Scientist: The target is CutA1, a divalent ion tolerance protein from Actinomycetes, and the binder is a nanobody.

The target sequence is: MGGQPDVCEIAITAPSVQWMDDFVRELIAEKLVAAVHLFEPVRSIYRWNGVVREEVEIRAAFHTRASLAPHVLERLHATHPFQVPGMVVLPIEGGNPDYLAWIYSETQGSD

The starting nanobody is: EVQLVESGGGLVQPGGSLRLSCAASRFTFDYYMMYWVRQAPGKGLEWVSEINPEGTITKYPDSVKGRFTISRDNAKNTLYLQMNSLRPEDTAVYYCAAGGGRYADFDWPFGLKYRGQGTLVTVSS

Predicted starting complex, target first:
């Protein structure tokens, strides 16, 4: 637990494959994230105003250092096609030490 | 900045057909869910149809299901609504709209990000 890099997973959804591809490639090129796992389209089921609704969305999981998460969230919020996009930050409590260190080596940011 | 311009409205007799178009510009059209909504005289907005960014999933309320077909051509940045078997109660201003899915406290369909100026469809003899 202690002594590991401080990294996180950022999970988001979006309606467009093309937007997600563009967003992912921008973040990787700018070293704001180290890696992204793109999922097959998912069914999103939720209740709103007493009605169960269903949509198809594209889910992605980003791995980056925890200190860059606010910057990634700002970029996502500014460009996302949804007015209130689903986005969460999940701290990574542990994992393969070489992989976690690699996340740091590939994410230096422009700050 | 974003522009959505509807066209194709007009006067049509009951049982007739009409095709609406919506030209989109100044944004990346294929990023967005697209919608047709309508407003009859003295009524609120009514959702009429929706289509996902890929154009592979469409949804309709029971009032128009089987009569209306939404489609999109992402290469031409254009949204369409084919309206068949028109009825007097379909008389309304039809709006093209763009938006996202629903995740928080905004009312459907009023959570739409962009909306055009509308095109009038009148169904009467």
């Amino acid at each position: 637990m202690g002594g590991q890099p401080d990294v996180c997973e950022i999970a988001i959804t979006a309606p467009s494959v093309q937007w997600m591809d563009d967003f992912v490639r921008e973040l990787i090129a700018e070293k704001l994230v180290a890696a992204v796992h793109l999922f097959e389209p998912v069914r999103s089921i939720y209740r709103w105003n007493g009605v169960v609704r269903e949509e198809v969305e594209i889910r992605a999981a980003f791995h980056t250092r925890a200190s860059l998460a606010p910057h990634v969230l700002e970029r996502l919020h500014a460009t996302h096609p949804f007015q209130v996009p689903g986005m969460v930050v999940l701290p990574i409590e542990g994992g393969n030490p070489d992989y976690l260190a690699w996340i740091y080596s590939e994410t230096q940011g422009s700050d | 900045e974003v522009q959505l311009v509807e066209s194709g409205g007009g006067l049509v007799q009951p049982g007739g057909s009409l095709r609406l178009s919506c030209a989109a510009s100044r944004f990346t059209f294929d990023y967005y869910m697209m919608y047709w909504v309508r407003q009859a005289p003295g009524k609120g907005l009514e959702w009429v149809s929706e289509i996902n960014p890929e154009g592979t999933i469409t949804k309709y309320p029971d009032s128009v299901k089987g009569r209306f077909t939404i489609s999109r051509d992402n290469a031409k940045n254009t949204l369409y609504l084919q309206m068949n078997s028109l009825r007097p109660e379909d008389t309304a201003v039809y709006y093209c709209a763009a938006g996202g899915g629903r995740y928080a406290d905004f009312d459907w369909p009023f959570g739409l990000k962009y909306r055009g100026q509308g095109t009038l469809v009148t169904v009467s003899s």

Where do they meet?

Colleague: At a site spanning target helix, strand and loop residues. Structures and outcomes here are all computed, so experiments might disagree. Numbering runs sequentially along each chain, without an antibody scheme. Every mutation is in the binder, and each trial is compared with the best design so far, the reference.

Scientist: In CDR3, G100 grazes target P81 and F82, D105 has no steady partner, and K113 rests against target Q83. Would G100N, D105Y and K113N together upgrade binding?

Colleague: No, a predicted downgrade. The variant has no reliable pose, so its contacts are unknown, and no single mutation can be blamed.

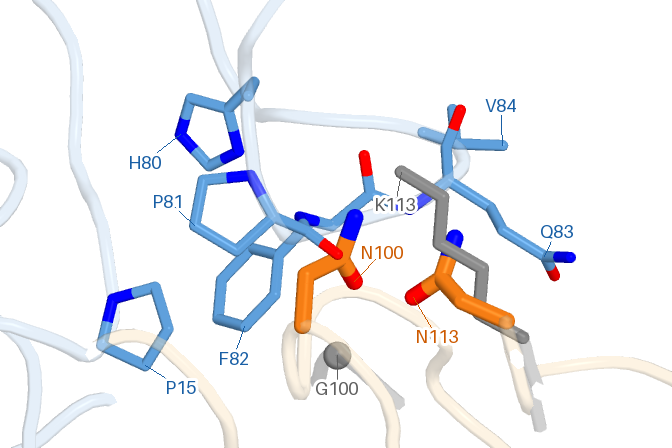
G100N and K113N overlaid on the reference pose near target P81, F82 and Q83, with old side chains gray, new ones orange and target residues blue. Dashes in these pictures mark polar contacts in a single prediction; only those that persist from model to model count as bonds in the text.

Scientist: G101 brushes target Y46 and F82. Is G101F better, worse or a tie?

Colleague: A predicted tie, so glycine stays. Where the ring would sit is uncertain.

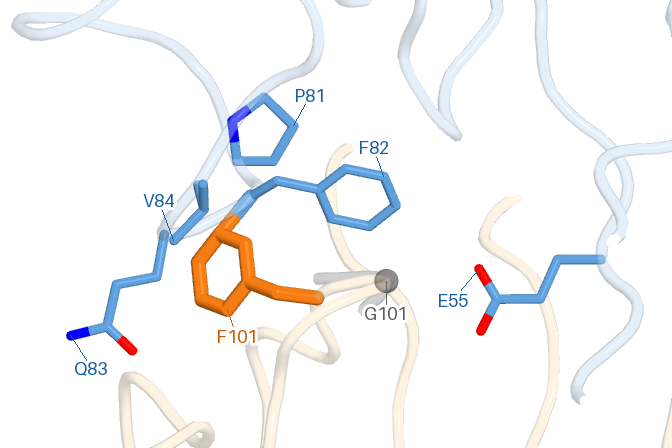
G101F near target E55, F82 and Q83.

Scientist: In CDR1, Y31 lies against target Q18, W19 and P81 and hydrogen-bonds to target D22. Does Y31F help, hurt or do neither?

Colleague: It hurts predicted binding. No dependable pose emerges, but phenylalanine lacks only the hydroxyl, suggesting that the bond to D22 matters.

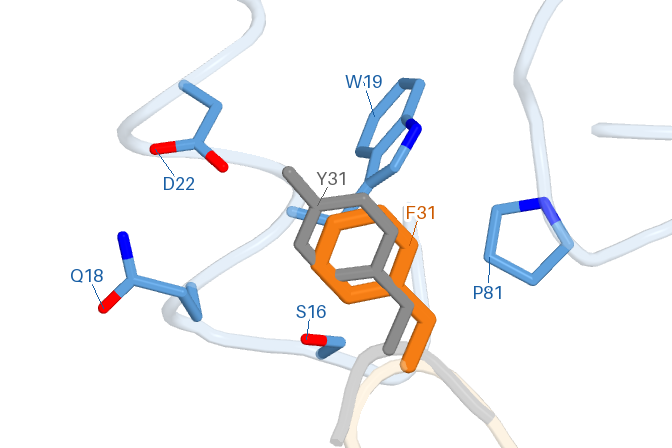
Y31F near target Q18, W19, D22 and P81.

Scientist: F106 in CDR3 skims target W48 and Q83. Would F106D be an upgrade?

Colleague: Yes, a predicted upgrade, and it becomes the reference. Aspartate has no steady target contact. Binder R102 gains a hydrogen bond to target V84's backbone, while binder K113 loses its packing against target Q83. Replacing an underused hydrophobic ring with a water-friendly charge may let the loop settle differently.

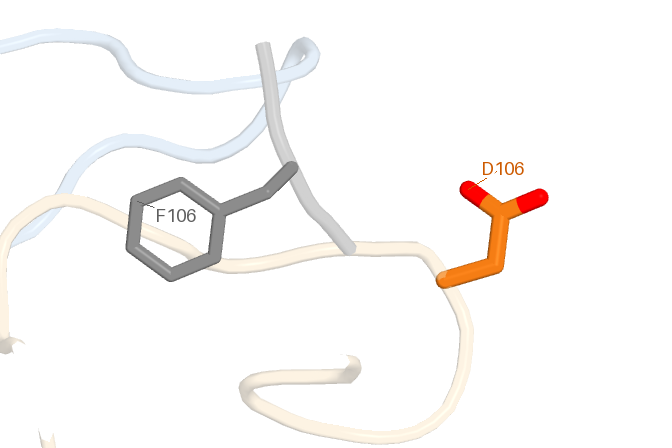
F106D, with the old binder overlaid on the new pose and no target residue close enough to draw.

Scientist: Y32 rests on target P81, A104 grazes target W48, and D105 grazes target N49. How would you tag Y32I, A104N and D105Q together?

Colleague: Far worse in the prediction, with no trustworthy pose. Losing aromatic packing against proline could contribute, but the effects cannot be separated.

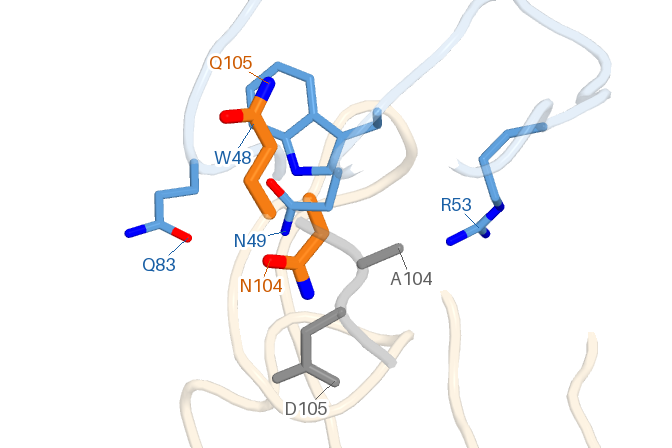
A104N and D105Q overlaid on the reference pose near target W48, N49 and Q83.

Scientist: R102 packs against target Y46 and F82, forms a salt bridge with target E57, and has that bond to V84. G100 skims target P81 through Q83, and G111 brushes target Q83. How do G100V, R102I and G111S rate?

Colleague: They hurt predicted binding badly, and the pose is unresolved. Isoleucine cannot reproduce arginine's polar contacts, and replacing glycines may strain the loop; either could matter.

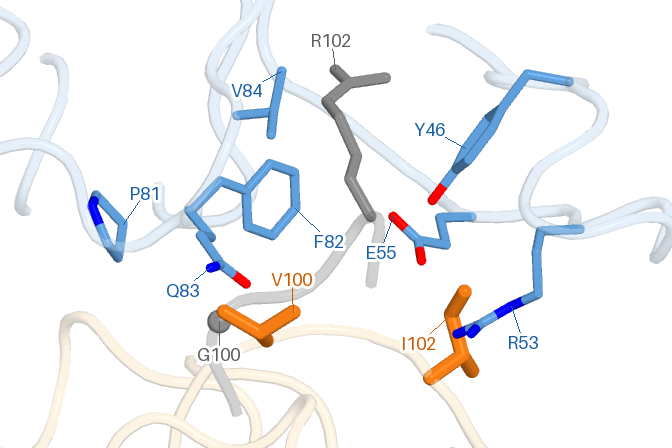
R102I and G100V overlaid on the reference pose near target Y46, F82 and V84.

Scientist: D30 in CDR1 hydrogen-bonds through its backbone to target S16. Is D30S an upgrade?

Colleague: No, more of a wash as modelled. Serine keeps the bond, plausibly because it needs no particular side chain. Aspartate stays.

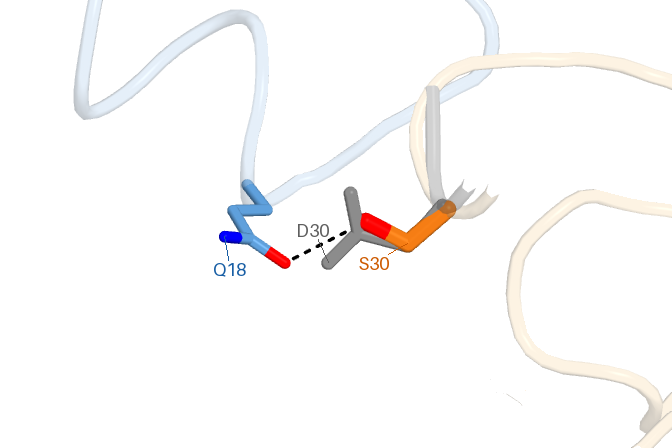
D30S near target Q18.

Scientist: A104 only brushes target W48. Is A104F better, worse or tied?

Colleague: Tied, by prediction, so it is not kept. Phenylalanine packs against target W48, Q83 and V84, and its backbone bonds to Q83. These added contacts leave the lack of gain unexplained.

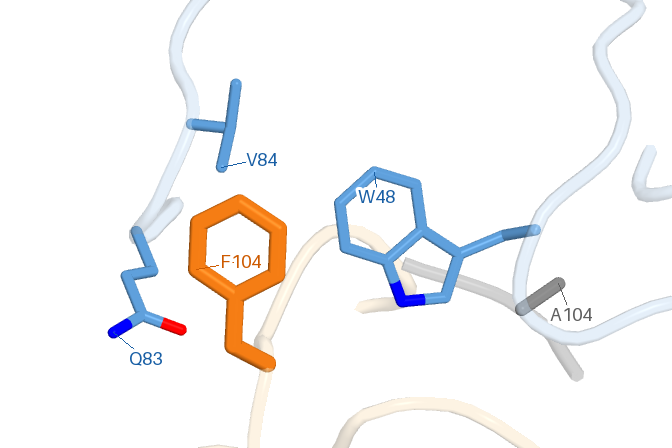
A104F near target W48, Q83 and V84, with the old binder overlaid on the new pose.

Scientist: T56 in CDR2 has no steady partner, R102 holds target Y46, E57, F82 and V84, and Y103 leans on target W48 and Q83. Rate T56S, R102P and Y103G together.

Colleague: They help predicted binding, and all three enter the reference. S56 remains unengaged, P102 packs against target Y46, and G103 grazes target W48, Q83 and V84. Binder L112's backbone now bonds to target Q83, and binder K113 to target H80's backbone, while binder D30 loses its bond. Rigid proline beside flexible glycine may reshape CDR3, though no mutation earns the credit alone.

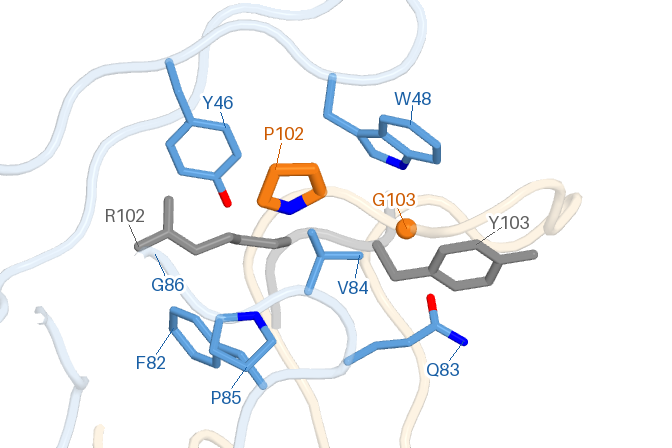
R102P and Y103G near target Y46, W48, Q83 and V84.

Scientist: G100 skims target Y46, F82 and Q83, P102 rests on Y46, and F110 grazes target W48. Would G100E, P102R and F110E be an upgrade?

Colleague: No, a large predicted downgrade. E100 packs against target Q83 and bonds with it backbone to backbone, R102 regains its earlier contacts, and E110 has no steady partner. But the pose shifts: despite gains around target S16 to Q18, binder M33 leaves target P15, and binder G101 and A104 lose backbone bonds to target Y46 and Q83. Those losses may outweigh the gains.

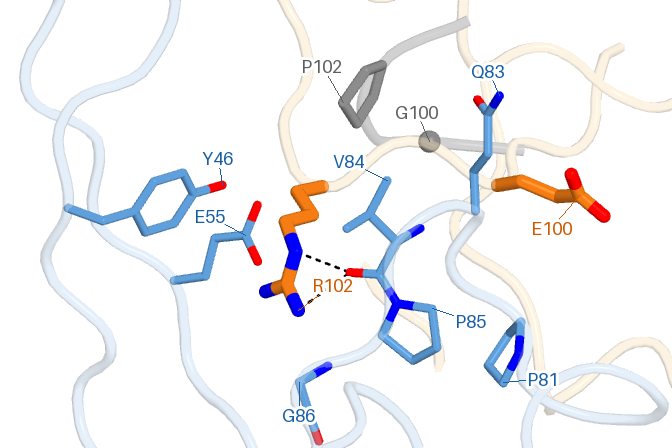
P102R and G100E near target Y46, Q83 and V84, with the old binder overlaid on the new pose.

Scientist: In the reference, A104's backbone bonds to target Q83. Which tag does A104L get?

Colleague: Better, as predicted binding goes, and it joins the reference. Leucine keeps that bond and packs against target Q83 and V84, while binder W108 gains a backbone bond to target W48. Its hydrophobic side chain probably suits the valine. Phenylalanine also reached V84 yet only tied, so shape or the surrounding loop may matter.

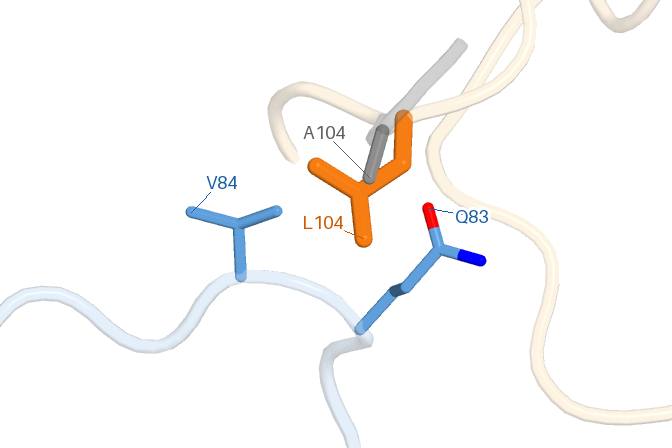
A104L near target Q83 and V84.

Scientist: W108's backbone bonds to target W48 and N49. Is W108I helpful, harmful or neutral?

Colleague: Harmful, in the model. Isoleucine merely brushes both, although binder K59 gains a salt bridge with target E55. Tryptophan may help position the backbone for bonding.

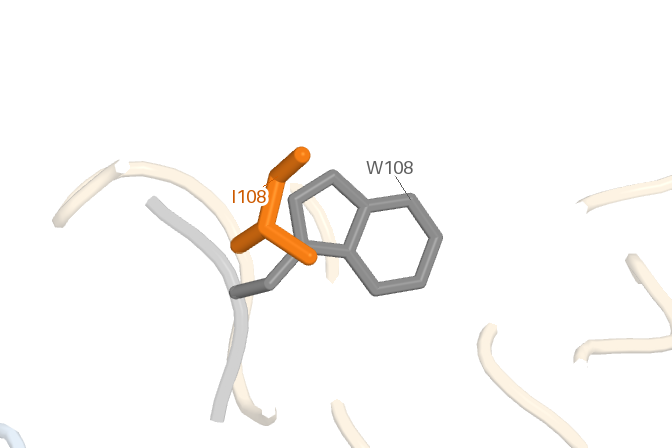
W108I, with no target residue close enough to draw.

Scientist: P102 sits against target Y46. Would P102R alone be an upgrade?

Colleague: No, a predicted wash, so proline stays. Arginine packs against target Y46 and W48, but binder M33 leaves target F82 and binder W108 loses its bond to W48, perhaps an even trade. This suggests that the earlier large drop involved one or both glutamates.

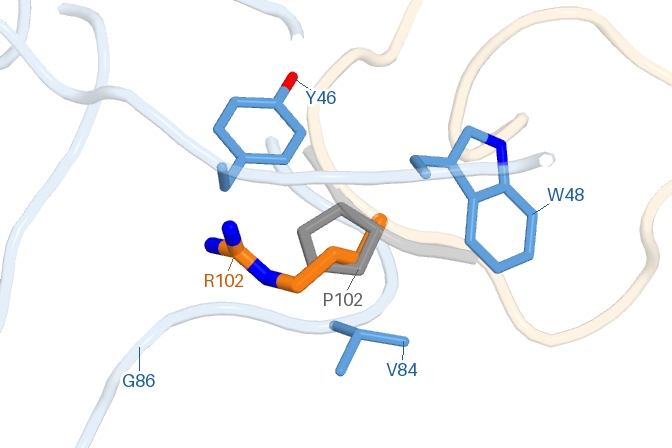
P102R near target Y46, W48 and V84.

Scientist: In CDR2, P53 lies against target P15 and S16, and binder E54 skims target P15 through V17. L104 holds target Q83 and V84. Tag P53N, E54N and L104A together.

Colleague: Far worse for predicted binding. N53 retains only target S16, N54 has no steady contact, and A104 keeps just its backbone bond. Binder D106 and W108 lose their backbone bonds, despite new packing elsewhere in CDR3. Removing leucine probably contributes, but the CDR2 mutations may too.

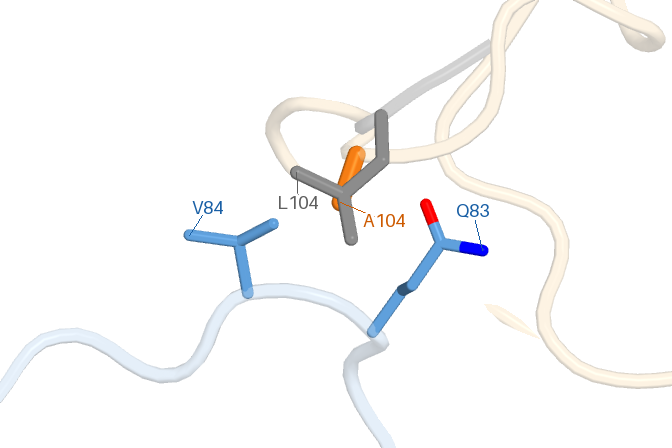
L104A near target Q83 and V84.

Scientist: P109's backbone bonds to target R53. How does P109E rate?

Colleague: It is predicted to hurt. Glutamate loses that bond and rests against target V51, while binder P102 and F110 gain packing against target W48 and R53, respectively. Proline's rigidity may have held a useful loop shape.

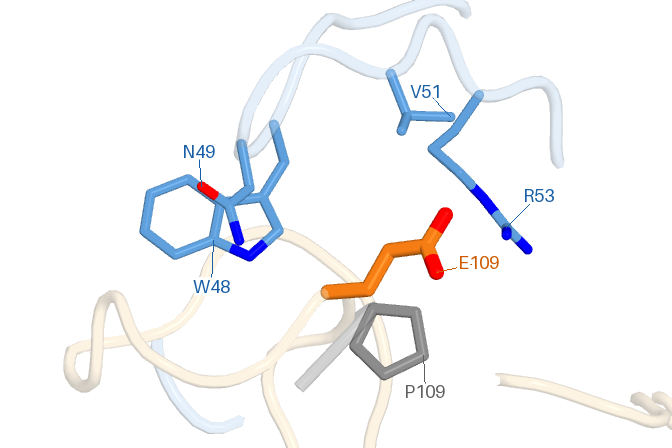
P109E near target W48, N49, V51 and R53.

Scientist: G101's backbone bonds to target Y46. Would G101N be an upgrade?

Colleague: No, a large computed downgrade. Asparagine bonds to target V84's backbone instead. Binder L104 loses its bond to target Q83, and binder D106 and W108 lose theirs to target N49. Binder K59 pairs with target E55 but nears the like-charged target R53. Since phenylalanine tied here in the starting design, size alone is an unlikely explanation; the new polar contact may pull this loop out of place.

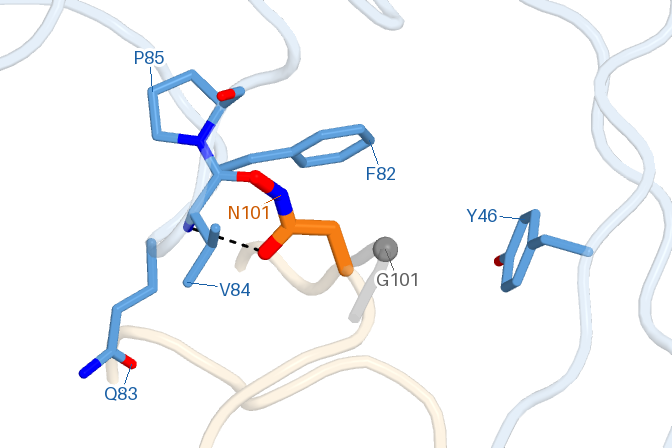
G101N near target Y46, Q83 and V84.

Scientist: Which design is best overall?

Colleague: The one carrying T56S, R102P, Y103G, A104L and F106D. Its predicted binding is far better than the start's, with moderate confidence in the modelled interface.

Its sequence is: EVQLVESGGGLVQPGGSLRLSCAASRFTFDYYMMYWVRQAPGKGLEWVSEINPEGSITKYPDSVKGRFTISRDNAKNTLYLQMNSLRPEDTAVYYCAAGGGPGLDDDWPFGLKYRGQGTLVTVSS

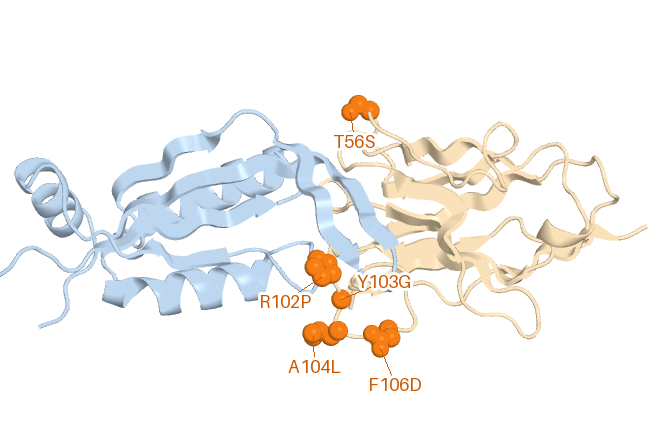
The whole final complex, with the target pale blue, the binder pale orange and side chains that differ from the start as orange spheres.

Scientist: What does this target want from a binder?

Colleague: The predictions favor tyrosine at binder position 31, its hydroxyl reaching target D22, and leucine at 104 against target Q83 and V84. Binder Y32, M33 and P53 add packing around target P81 and P15, though none is tested alone. Much of CDR3's contact comes from backbone hydrogen bonds to target Y46, W48, N49, R53 and Q83, apparently supported by glycine at 101, aspartate at 106, tryptophan at 108 and proline at 109. Position 102 accepts proline or arginine, and 30 aspartate or serine. The predictions disfavor removing binder Y31's hydroxyl, or trading CDR3's backbone bonds for new side-chain contacts.